# Substitutions at a helical, mixed-charge site on a plasmid replication protein

## The problem posed by the site

The target was a plasmid replication protein from Methanobrevibacter sp.; the chain shown may be one domain of it. The site lies largely on helices and mixes two kinds of surface. Apolar and aromatic residues (Tyr142, Val145, Ile149, Val184, Val185, Tyr189) offer places to bury side chains, while Lys141, Arg146, Lys153 and Glu188 bring charge of both signs. A binder must cover the first group without mismatching the second.

Structures and outcomes alike were computed by a model that judges the interface; nothing was measured.

Target sequence: MEVLYHMAEKKANKAVSRTRNYATIVYPESAPENWCDILSGFHIPAFISPLHDQDRNPDGESKKPHYHVLLSWEGPKTLDQAKEVTAKFGGVGCEAVNSLRGYARYLCHLDNPEKYQYNPEDVMTICGADYHTAIGLPTDKYKIVREMILWCKENQVDSYAELLEYSSECRPDWFRALCDSCTVVMKEYLKSVTWTENRRVREERGL

Starting minibinder sequence: QEYPDSVLISFEDLLLFIGFVEDNGNNGDFTDDEKYAIIDAWRENGGSIKAVLDKAAEYDSSAYDVYEEFIQ

Folding the sequences together gives this model.
């Protein structure tokens, strides 16, 4: 985790000073007794790993018991803003997370079979965080948006309402995407088609 | 890795790229406001991929790496 996380941080460079996800480590031996309550009081979605008390150093010695804590804000924060929070509950270090899914899976070593495997059911969640969603497969937004765009082209559809009505009747997966995750993208696509068609008609008429 | 302002992305590919980052990036879904901000960066900068990536990277630092995968 630490080596991979630091290597990824170096590679990604520091072009982005704000992100939604930050990680810290809490050592129960030195943290405030009520550190979980302090964390919960910020009302930030967060994940707390199982107690990592089975981890080994490369030399075979036990690592000091610790929790990995993943904070997942709804909007971007600077590193300094995140540090203010992690310091209050006794977090040691504070790093921007390069991969939410990757770090969420690391809380239990799900992608590290050589390490001790912690039980995902032991992850504690704060303020509505959903661990099973965080570690799941990414959605297929690229594929479904591409399918809808191709269908609109083939059927000369330039209306969001027409796409939505078709989807509700014939493609429940598209309908869900249009209502939940692809609304902006598809509305903007169809606006662009309408504008292009109006321009082509004007050019053909010499206007 | 760095793109001059003269390298452009089509609007259709921009919209596909937004979904591609949500699928393959580090921070999950963009909010609606973040999507509009990325689209506006495209509009305001003549379709510049650099402007798109700089804006997207504010929300997901993997945006540049994901774009390299997108164009392969």
């Amino acid at each position: 985790m630490e080596v991979l996380y630091h290597m990824a941080e170096k590679k990604a460079n520091k072009a982005v000073s704000r992100t939604r996800n930050y990680a810290t480590i809490v050592y129960p031996e030195s943290a405030p007794e009520n550190w979980c309550d302090i964390l919960s009081g910020f009302h930030i979605p967060a994940f707390i790993s199982p107690l990592h008390d089975q981890d080994r150093n490369p030399d075979g010695e036990s690592k000091k018991p610790h929790y990995h804590v993943l904070l997942s804000w709804e909007g971007p924060k600077t590193l300094d803003q995140a540090k203010e929070v992690t310091a209050k509950f006794g977090g040691v270090g504070c790093e921007a997370v390069n991969s939410l899914r990757g770090y969420a899976r690391y809380l239990c070593h799900l992608d590290n079979p050589e390490k001790y495997q912690y039980n995902p059911e032991d992850v504690m969640t704060i303020c509505g965080a959903d661990y099973h969603t965080a570690i799941g497969l990414p959605t297929d937004k690229y594929k479904i948006v591409r399918e809808m765009i191709l269908w609109c082209k083939e059927n000369q559809v330039d209306s969001y309402a027409e796409l939505l009505e078709y989807s509700s009747e014939c493609r429940p997966d598209w309908f869900r995407a249009l209502c939940d995750s692809c609304t902006v993208v598809m509305k903007e696509y169809l606006k662009s088609v309408t504008w292009t068609e109006n321009r082509r008609v004007r050019e053909e008429r010499g206007l | 890795q760095e793109y001059p302002d003269s390298v452009l992305i089509s609007f259709e590919d921009l919209l596909l790229f937004i979904g591609f980052v949500e699928d393959n990036g580090n921070n999950g879904d963009f909010t609606d406001d973040e999507k509009y901000a990325i689209i506006d960066a495209w509009r305001e900068n003549g379709g510049s991929i650099k402007a798109v990536l700089d804006k997207a990277a504010e929300y997901d630092s993997s945006a540049y790496d994901v774009y390299e995968e997108f164009i392969q």

The starting design met the target mainly through its helices 1 and 2. Each step below was compared with the best design so far.

## Step 1: Glu22→Lys + Lys35→Glu + Ala57→Ser

Glu22→Lys + Lys35→Glu + Ala57→Ser was predicted to diminish affinity severely, and the best design so far stayed as it was. Binder Glu22, on helix 1, had packed against target Lys141. Lys35, on helix 2, had used its side chain to hydrogen-bond the backbone of target Ser181 while covering Val184. Ala57, on helix 3, had no steady contact. The model found no convincing bound arrangement for the variant. Lys22 would have faced Lys141 with like charge, a possible contributor among the three changes.

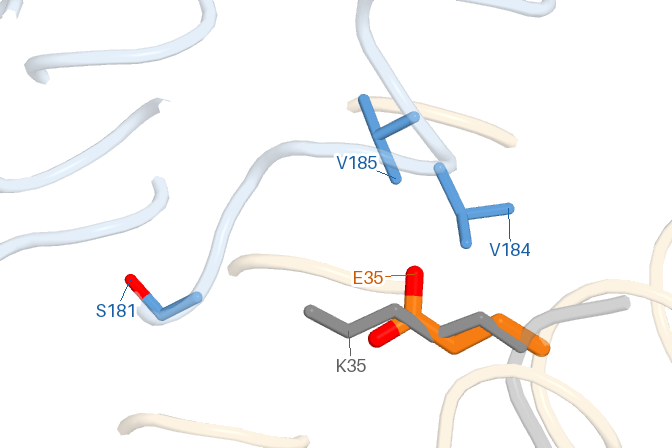
Close-up of Lys35→Glu, with the old side chain in gray, the new one in orange and target residues Ser181, Val184 and Val185 in blue. These views use one predicted model apiece and draw its polar contacts as dashes; a bond that most other predictions lack is treated as absent in the text.

## Step 2: Leu16→Phe + Phe20→Tyr + Glu34→Met

Think of Leu16→Phe + Phe20→Tyr + Glu34→Met as a large predicted downgrade to binding; it was not carried forward. On helix 1, Leu16 had packed against target Tyr142, Val145 and Arg146, and Phe20 against Tyr142. On helix 2, Glu34 had formed a salt bridge with target Arg20. No reliable complex was predicted afterwards. Met34 has no charge to pair with Arg20, which may have contributed, but the three effects cannot be separated.

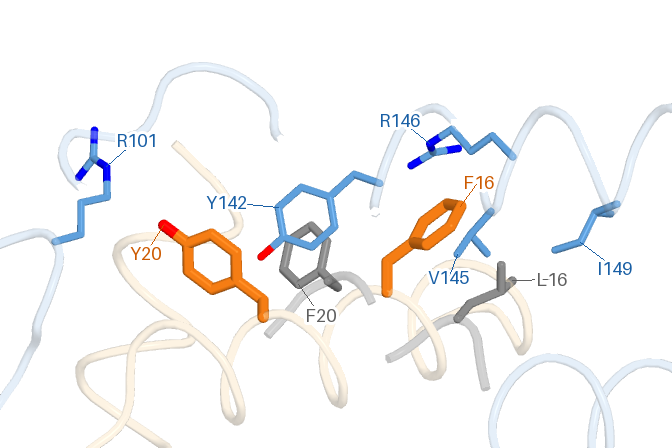
Close-up of Leu16→Phe and Phe20→Tyr, with target residues Arg101, Tyr142, Val145, Arg146 and Ile149.

## Step 3: Phe11→Met + Ala57→Leu + Tyr59→Asp

Phe11→Met + Ala57→Leu + Tyr59→Asp: probably a worse binder, by the model's estimate. The best design so far was kept. Met11, on helix 1, still covered target Glu188 and Ser192, as Phe11 had. On helix 3, Leu57 only grazed target Asn13, and Asp59 packed on Pro76, which Tyr59 had merely brushed. These contacts do not explain the decline.

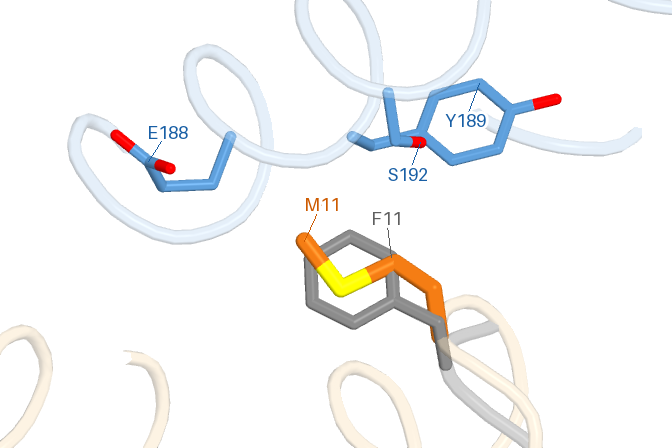
Close-up of Phe11→Met, with target residues Glu188, Tyr189 and Ser192.

## Step 4: Leu16→Asp + Arg43→Asp

With Leu16→Asp + Arg43→Asp, the association of this binder with the target was predicted to deteriorate sharply, and the best design so far stood. Leu16 had packed against target Tyr142, Val145 and Arg146, while Arg43, on helix 2, had formed a salt bridge with Glu188. The variant gave no dependable pose. Asp43 would have set negative charge against Glu188, a likely source of repulsion, though the change at position 16 was made at the same time.

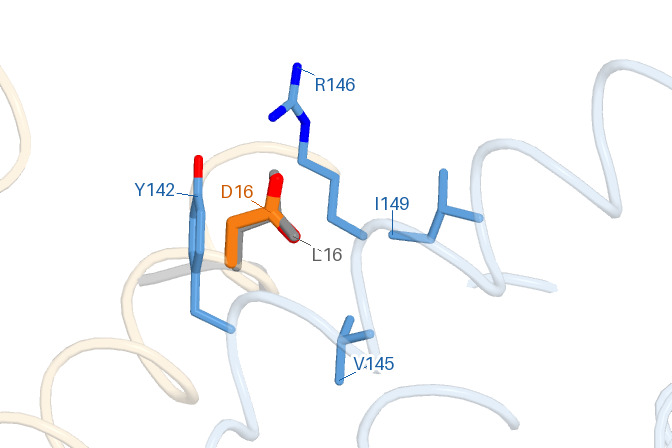
Close-up of Leu16→Asp, with the variant laid onto the earlier design's pose and target residues Tyr142, Val145, Arg146 and Ile149 shown.

## Step 5: Asn26→Gly + Asp32→Gln

Asn26→Gly + Asp32→Gln was predicted to diminish affinity, and neither change was kept. In the loop after helix 1, Asn26 had packed on target Asn98. Gly26 instead made backbone hydrogen bonds to target Asn21 and Leu100, while neighboring Asn27 lost its backbone hydrogen bond to Arg20. Gln32, on helix 2, still packed on Val184, as Asp32 had. With contacts both gained and lost, the result has no clear explanation.

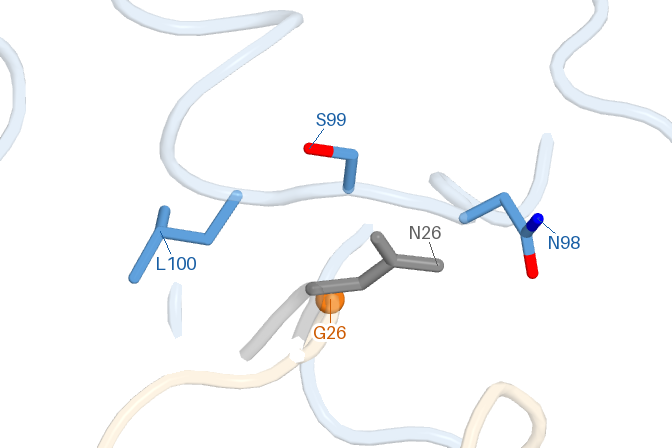
Close-up of Asn26→Gly, with target residues Asn98, Ser99 and Leu100.

## Step 6: Asp23→Arg + Tyr36→Arg

Think of Asp23→Arg + Tyr36→Arg as a large predicted downgrade to binding; the best design so far was unchanged. Asp23, at the end of helix 1, had hydrogen-bonded through its side chain to the backbone of target Lys141 and Tyr142, despite lying near like-charged Asp140. Tyr36, on helix 2, had packed on Val184 and Glu188. The bound arrangement became uncertain. Arg23 would have brought positive charge toward Lys141, which may have hurt.

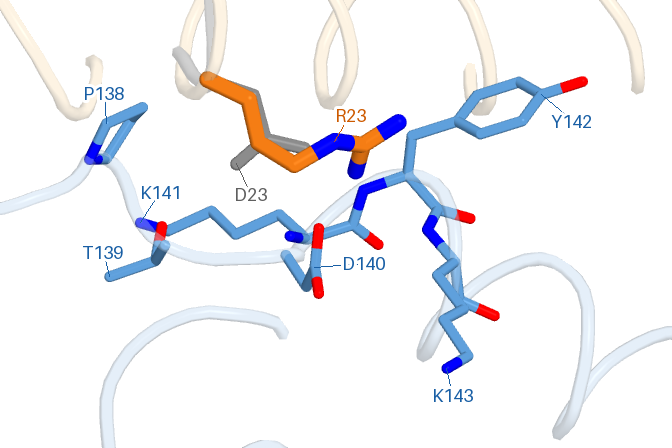
Close-up of Asp23→Arg, with the variant laid onto the earlier design's pose and target residues Pro138, Thr139, Asp140, Lys141, Tyr142 and Lys143 shown.

## Step 7: Phe20→Trp + Asn27→Gly + Trp42→Tyr

Phe20→Trp + Asn27→Gly + Trp42→Tyr: probably a better binder, according to the model. All three changes were carried forward. Trp20 kept the packing on target Tyr142, and nearby Ile18 gained contact with Val185. Gly27 gave up a hydrogen bond to target Thr19 but kept its backbone bond to Arg20. Position 42, on helix 2, had no steady contact before or after. The larger aromatic surface of Trp20 may have helped, though no variant isolated it.

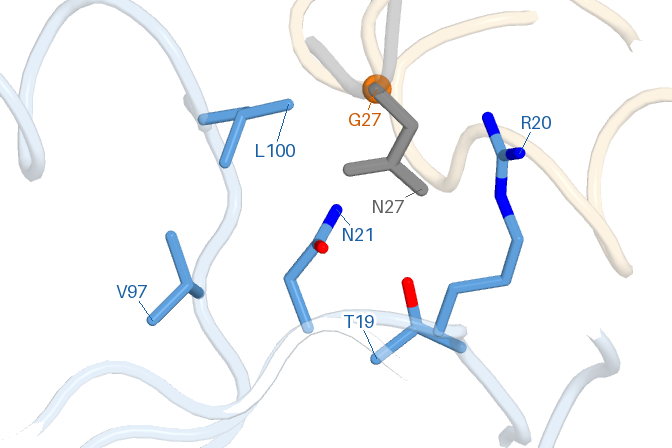
Close-up of Asn27→Gly, with target residues Thr19, Arg20, Asn21, Val97 and Leu100.

## Step 8: Phe11→Tyr + Ile18→Pro + Trp20→Phe

With Phe11→Tyr + Ile18→Pro + Trp20→Phe, the association of this binder with the target was predicted to deteriorate greatly, so the best design so far remained. Phe11 had packed on target Glu188 and Ser192, Ile18 on Val185, and Trp20 on Tyr142. None of these contacts could be placed with confidence afterwards. Proline tends to disrupt helices, so Pro18 may have disturbed helix 1. Phe20 had been tolerated in the starting design.

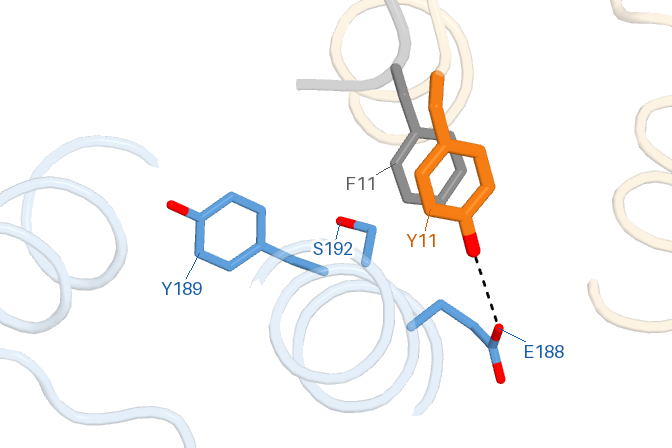
Close-up of Phe11→Tyr, with target residues Glu188, Tyr189 and Ser192.

## Step 9: Glu12→Ile + Asp23→Tyr + Asp32→Glu

Glu12→Ile + Asp23→Tyr + Asp32→Glu was predicted to diminish affinity severely, and it was set aside. Glu12, on helix 1, had packed on target Ile149 and formed a salt bridge with Lys153. Asp23 had held the backbone of Lys141 and Tyr142, and Asp32 had packed on Val184. The model no longer settled on a trustworthy complex. Ile12 cannot pair with the charge of Lys153, one plausible loss among several.

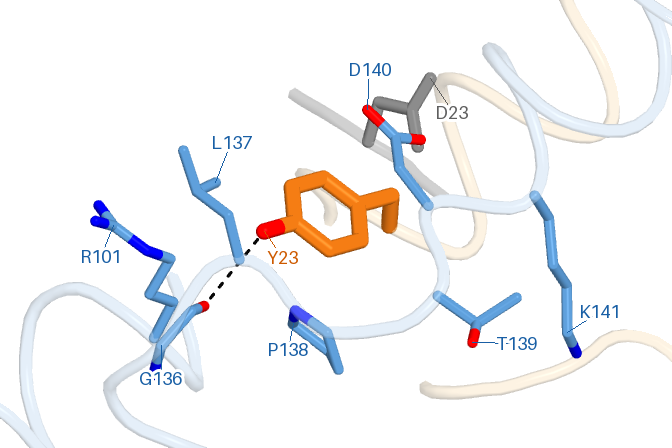
Close-up of Asp23→Tyr, with target residues Arg101, Gly136, Leu137, Pro138, Thr139, Asp140 and Lys141.

## Step 10: Tyr59→Phe

Think of Tyr59→Phe as a neutral edit for binding, as predicted; the best design so far kept Tyr59. This helix 3 residue had made a backbone hydrogen bond to target Arg20 and packed on Pro76. Phe59 only skimmed both. Binder Gly28 gained a backbone hydrogen bond to Arg20, which may have offset the loss, and Arg43 no longer lay near like-charged target Lys191.

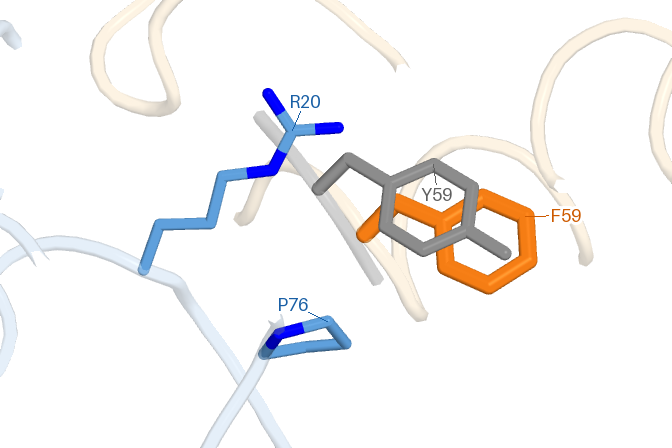
Close-up of Tyr59→Phe, with target residues Arg20 and Pro76.

## Step 11: Leu15→Glu + Glu34→Lys + Lys35→Ala

Leu15→Glu + Glu34→Lys + Lys35→Ala: probably a much worse binder, in the model's view. Nothing was carried forward. Leu15, on helix 1, had packed on target Val185 and Tyr189. Glu34 had formed a salt bridge with Arg20, and Lys35 had bonded to the backbone of Ser181. No firm pose emerged for the variant. Lys34 would have faced Arg20 with like charge, a possible cause that was not isolated.

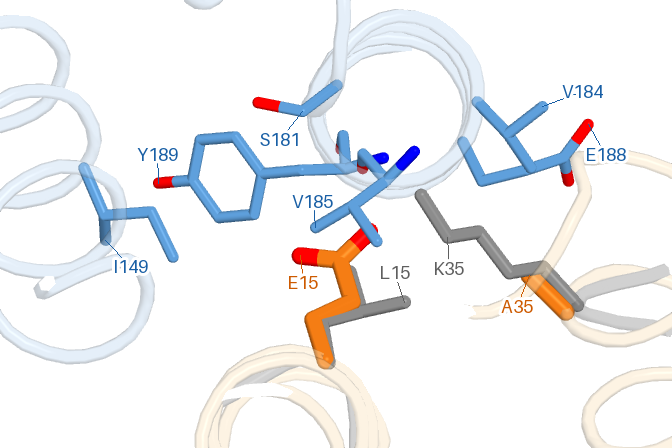
Close-up of Leu15→Glu and Lys35→Ala, with the variant laid onto the earlier design's pose and target residues Ile149, Ser181, Val184, Val185, Glu188 and Tyr189 shown.

## Step 12: Phe11→Ala + Tyr59→Phe

With Phe11→Ala + Tyr59→Phe, the association of this binder with the target was predicted to deteriorate sharply, and the best design so far was retained. Phe11 had covered target Glu188 and Ser192, and Tyr59 had met Arg20 and Pro76. The predicted complex lost its certainty. Since Tyr59→Phe alone had been about neutral, suspicion falls on the loss of the Phe11 ring or on the pairing of the two changes.

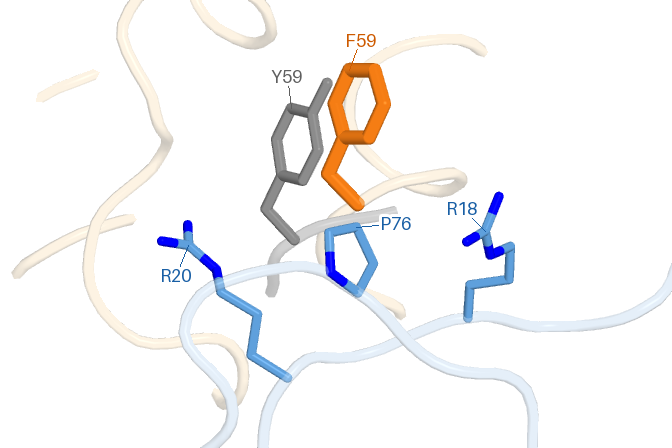
Close-up of Tyr59→Phe, with target residues Arg18, Arg20 and Pro76.

## Step 13: Gly19→Thr + Arg43→Lys

Gly19→Thr + Arg43→Lys was predicted to enhance affinity, and the pair entered the best design so far. Gly19, on helix 1, had only grazed target Lys141 and Tyr142; Thr19 packed on Lys141, Val145 and Val185. Lys43 kept the salt bridge with Glu188 and no longer sat near like-charged Lys191. Leu15 gained contact with Glu188, while Ile18 lost Val185. The side chain added at position 19 may have filled unused space, but the two changes were not tested apart.

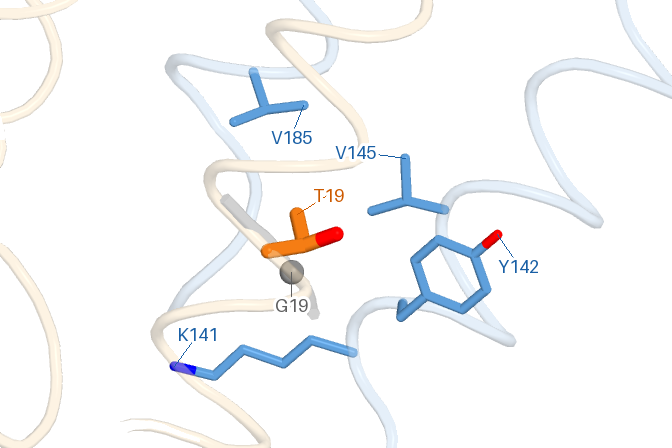
Close-up of Gly19→Thr, with target residues Lys141, Tyr142, Val145 and Val185.

## Step 14: Glu2→Lys + Leu15→Glu + Ala57→Ser

Think of Glu2→Lys + Leu15→Glu + Ala57→Ser as a large predicted downgrade to binding; it was not kept. Glu15 still packed on target Val185 and Tyr189 but lost Glu188, whose like charge may have disfavored it. Lys2 and Ser57 made only slight contact with target His6 and Arg18. Ile18 regained Val185, and Asn26 gained hydrogen bonds to Asn21 and the backbone of Val97, yet the prediction still fell.

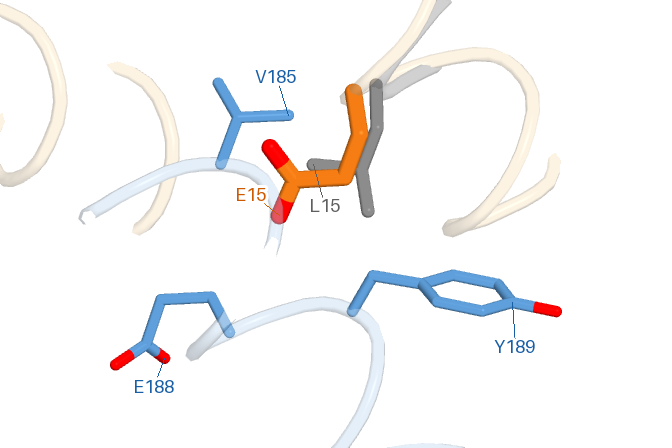
Close-up of Leu15→Glu, with target residues Val185, Glu188 and Tyr189.

## Step 15: Phe11→Ala

Phe11→Ala: probably a better binder, as modelled, and it became part of the best design so far. The binder shifted on the target. Ala11 left Glu188 and Ser192, packed on Trp195 and Asn198, and made a backbone hydrogen bond to Asn198. Leu14 reached Trp195, and Leu8 packed on Val201 with a backbone hydrogen bond to Arg205. Thr19 lost Val185, and Lys43 lost its salt bridge with Glu188. The smaller side chain may have allowed the closer approach. Unlike in Step 12, Thr19 and Lys43 were present and Tyr59 was intact; which difference mattered is unknown.

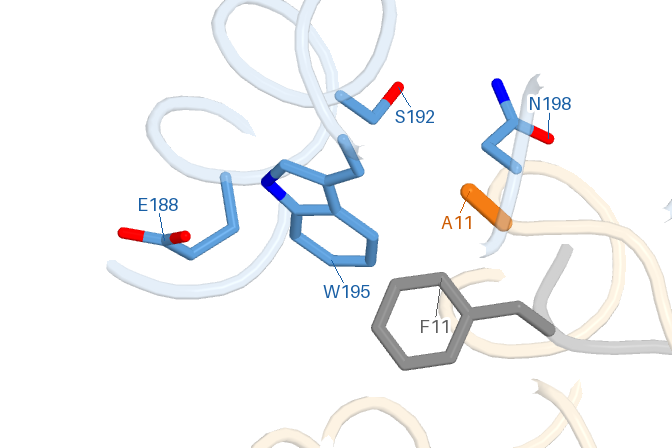
Close-up of Phe11→Ala, with target residues Glu188, Ser192, Trp195 and Asn198.

## Step 16: Asp13→Ser + Ile39→Arg + Tyr42→Phe

With Asp13→Ser + Ile39→Arg + Tyr42→Phe, the association of this binder with the target was predicted to deteriorate greatly, and the best design so far held its place. Ile39 and Tyr42, on helix 2, had both packed on target Trp195. Arg39 gained a salt bridge with Glu188 but lost Trp195, as did Phe42. Asp13 had only skimmed Arg205, and Ser13 made no steady contact. The pose shifted again, costing Leu8 its contacts with Val201 and Arg205 and Ala11 its bond to Asn198. One new salt bridge probably could not repay the lost packing.

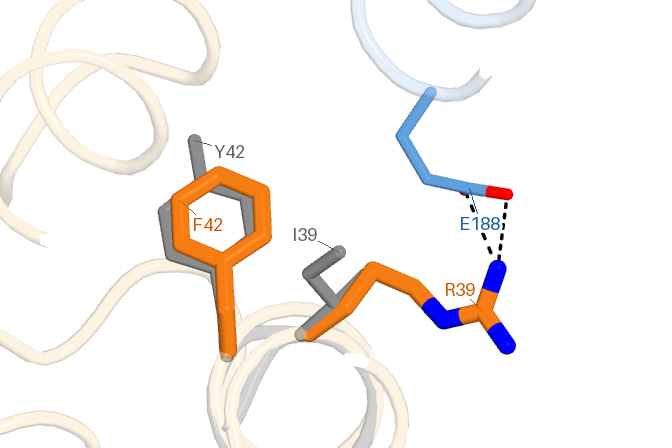
Close-up of Ile39→Arg and Tyr42→Phe, with the old binder laid onto the new pose and target residue Glu188 shown.

## Step 17: Glu12→Gln + Glu22→Trp

Glu12→Gln + Glu22→Trp was predicted to diminish affinity severely, and neither change was adopted. Glu12 had packed on target Ile149 and Tyr189 and paired with Lys153; Gln12 merely brushed Tyr189. Glu22 had formed a salt bridge with Lys141, whereas Trp22 had no steady contact. Leu14 also lost Trp195, and Asp29 its salt bridge with Lys141. Asp60 gained a salt bridge with Arg20. Removing two negative charges that faced lysines likely weakened the match.

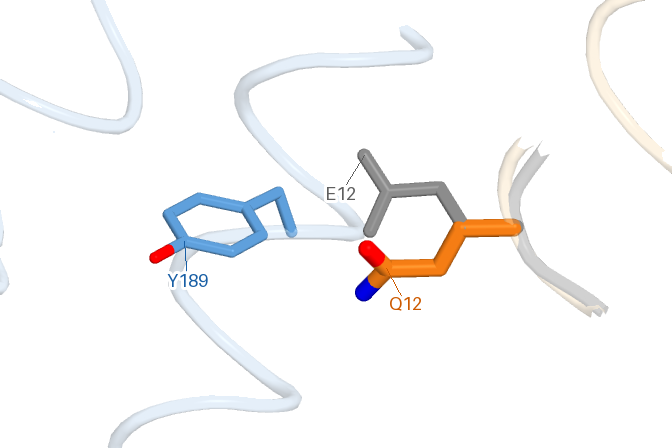
Close-up of Glu12→Gln, with the old binder laid onto the new pose and target residue Tyr189 shown.

## The best design

The best design overall was the one reached with Phe11→Ala. It also carried Gly19→Thr, Phe20→Trp, Asn27→Gly, Trp42→Tyr and Arg43→Lys, and was predicted to bind far better than the starting design.

Final sequence: QEYPDSVLISAEDLLLFITWVEDNGNGGDFTDDEKYAIIDAYKENGGSIKAVLDKAAEYDSSAYDVYEEFIQ

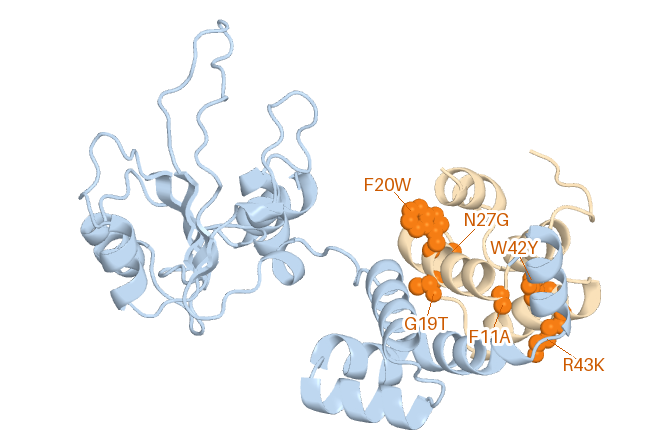
The whole final complex, with the target in pale blue, the binder in pale orange and the side chains that differ from the start as orange spheres.

## What this target wants from a binder

The predictions favor an apolar face on helix 1. Leu15 and Leu16 cover target Val185, Tyr189, Tyr142, Val145 and Ile149, and every variant at either position fared far worse, though always alongside other changes. An aromatic residue suits position 20, against Tyr142, with Trp in the best design. Thr at position 19 adds useful packing. At position 11, Ala was favored only in the later background; Met and Tyr appeared in poorer combinations.

Acidic side chains appear to suit positions 12, 22 and 23. Glu12 pairs with target Lys153, Glu22 pairs with Lys141, and Asp23 holds the backbone of Lys141 and Tyr142. Replacements at all three coincided with large predicted losses, but never in isolation.

On helix 2, the predictions favor Lys35 beside Ser181 and Val184, Tyr36 on Val184 and Glu188, and Ile39 with Tyr42 against Trp195. A basic residue fits position 43, near Glu188 and Glu197; Asp there came with a large loss.

What to avoid, on this evidence, is charge in place of the packed leucines, like charge facing Lys141, Arg20 or Glu188, and proline within helix 1. Most of these warnings come from combined substitutions, so they are best treated as leads to test one at a time.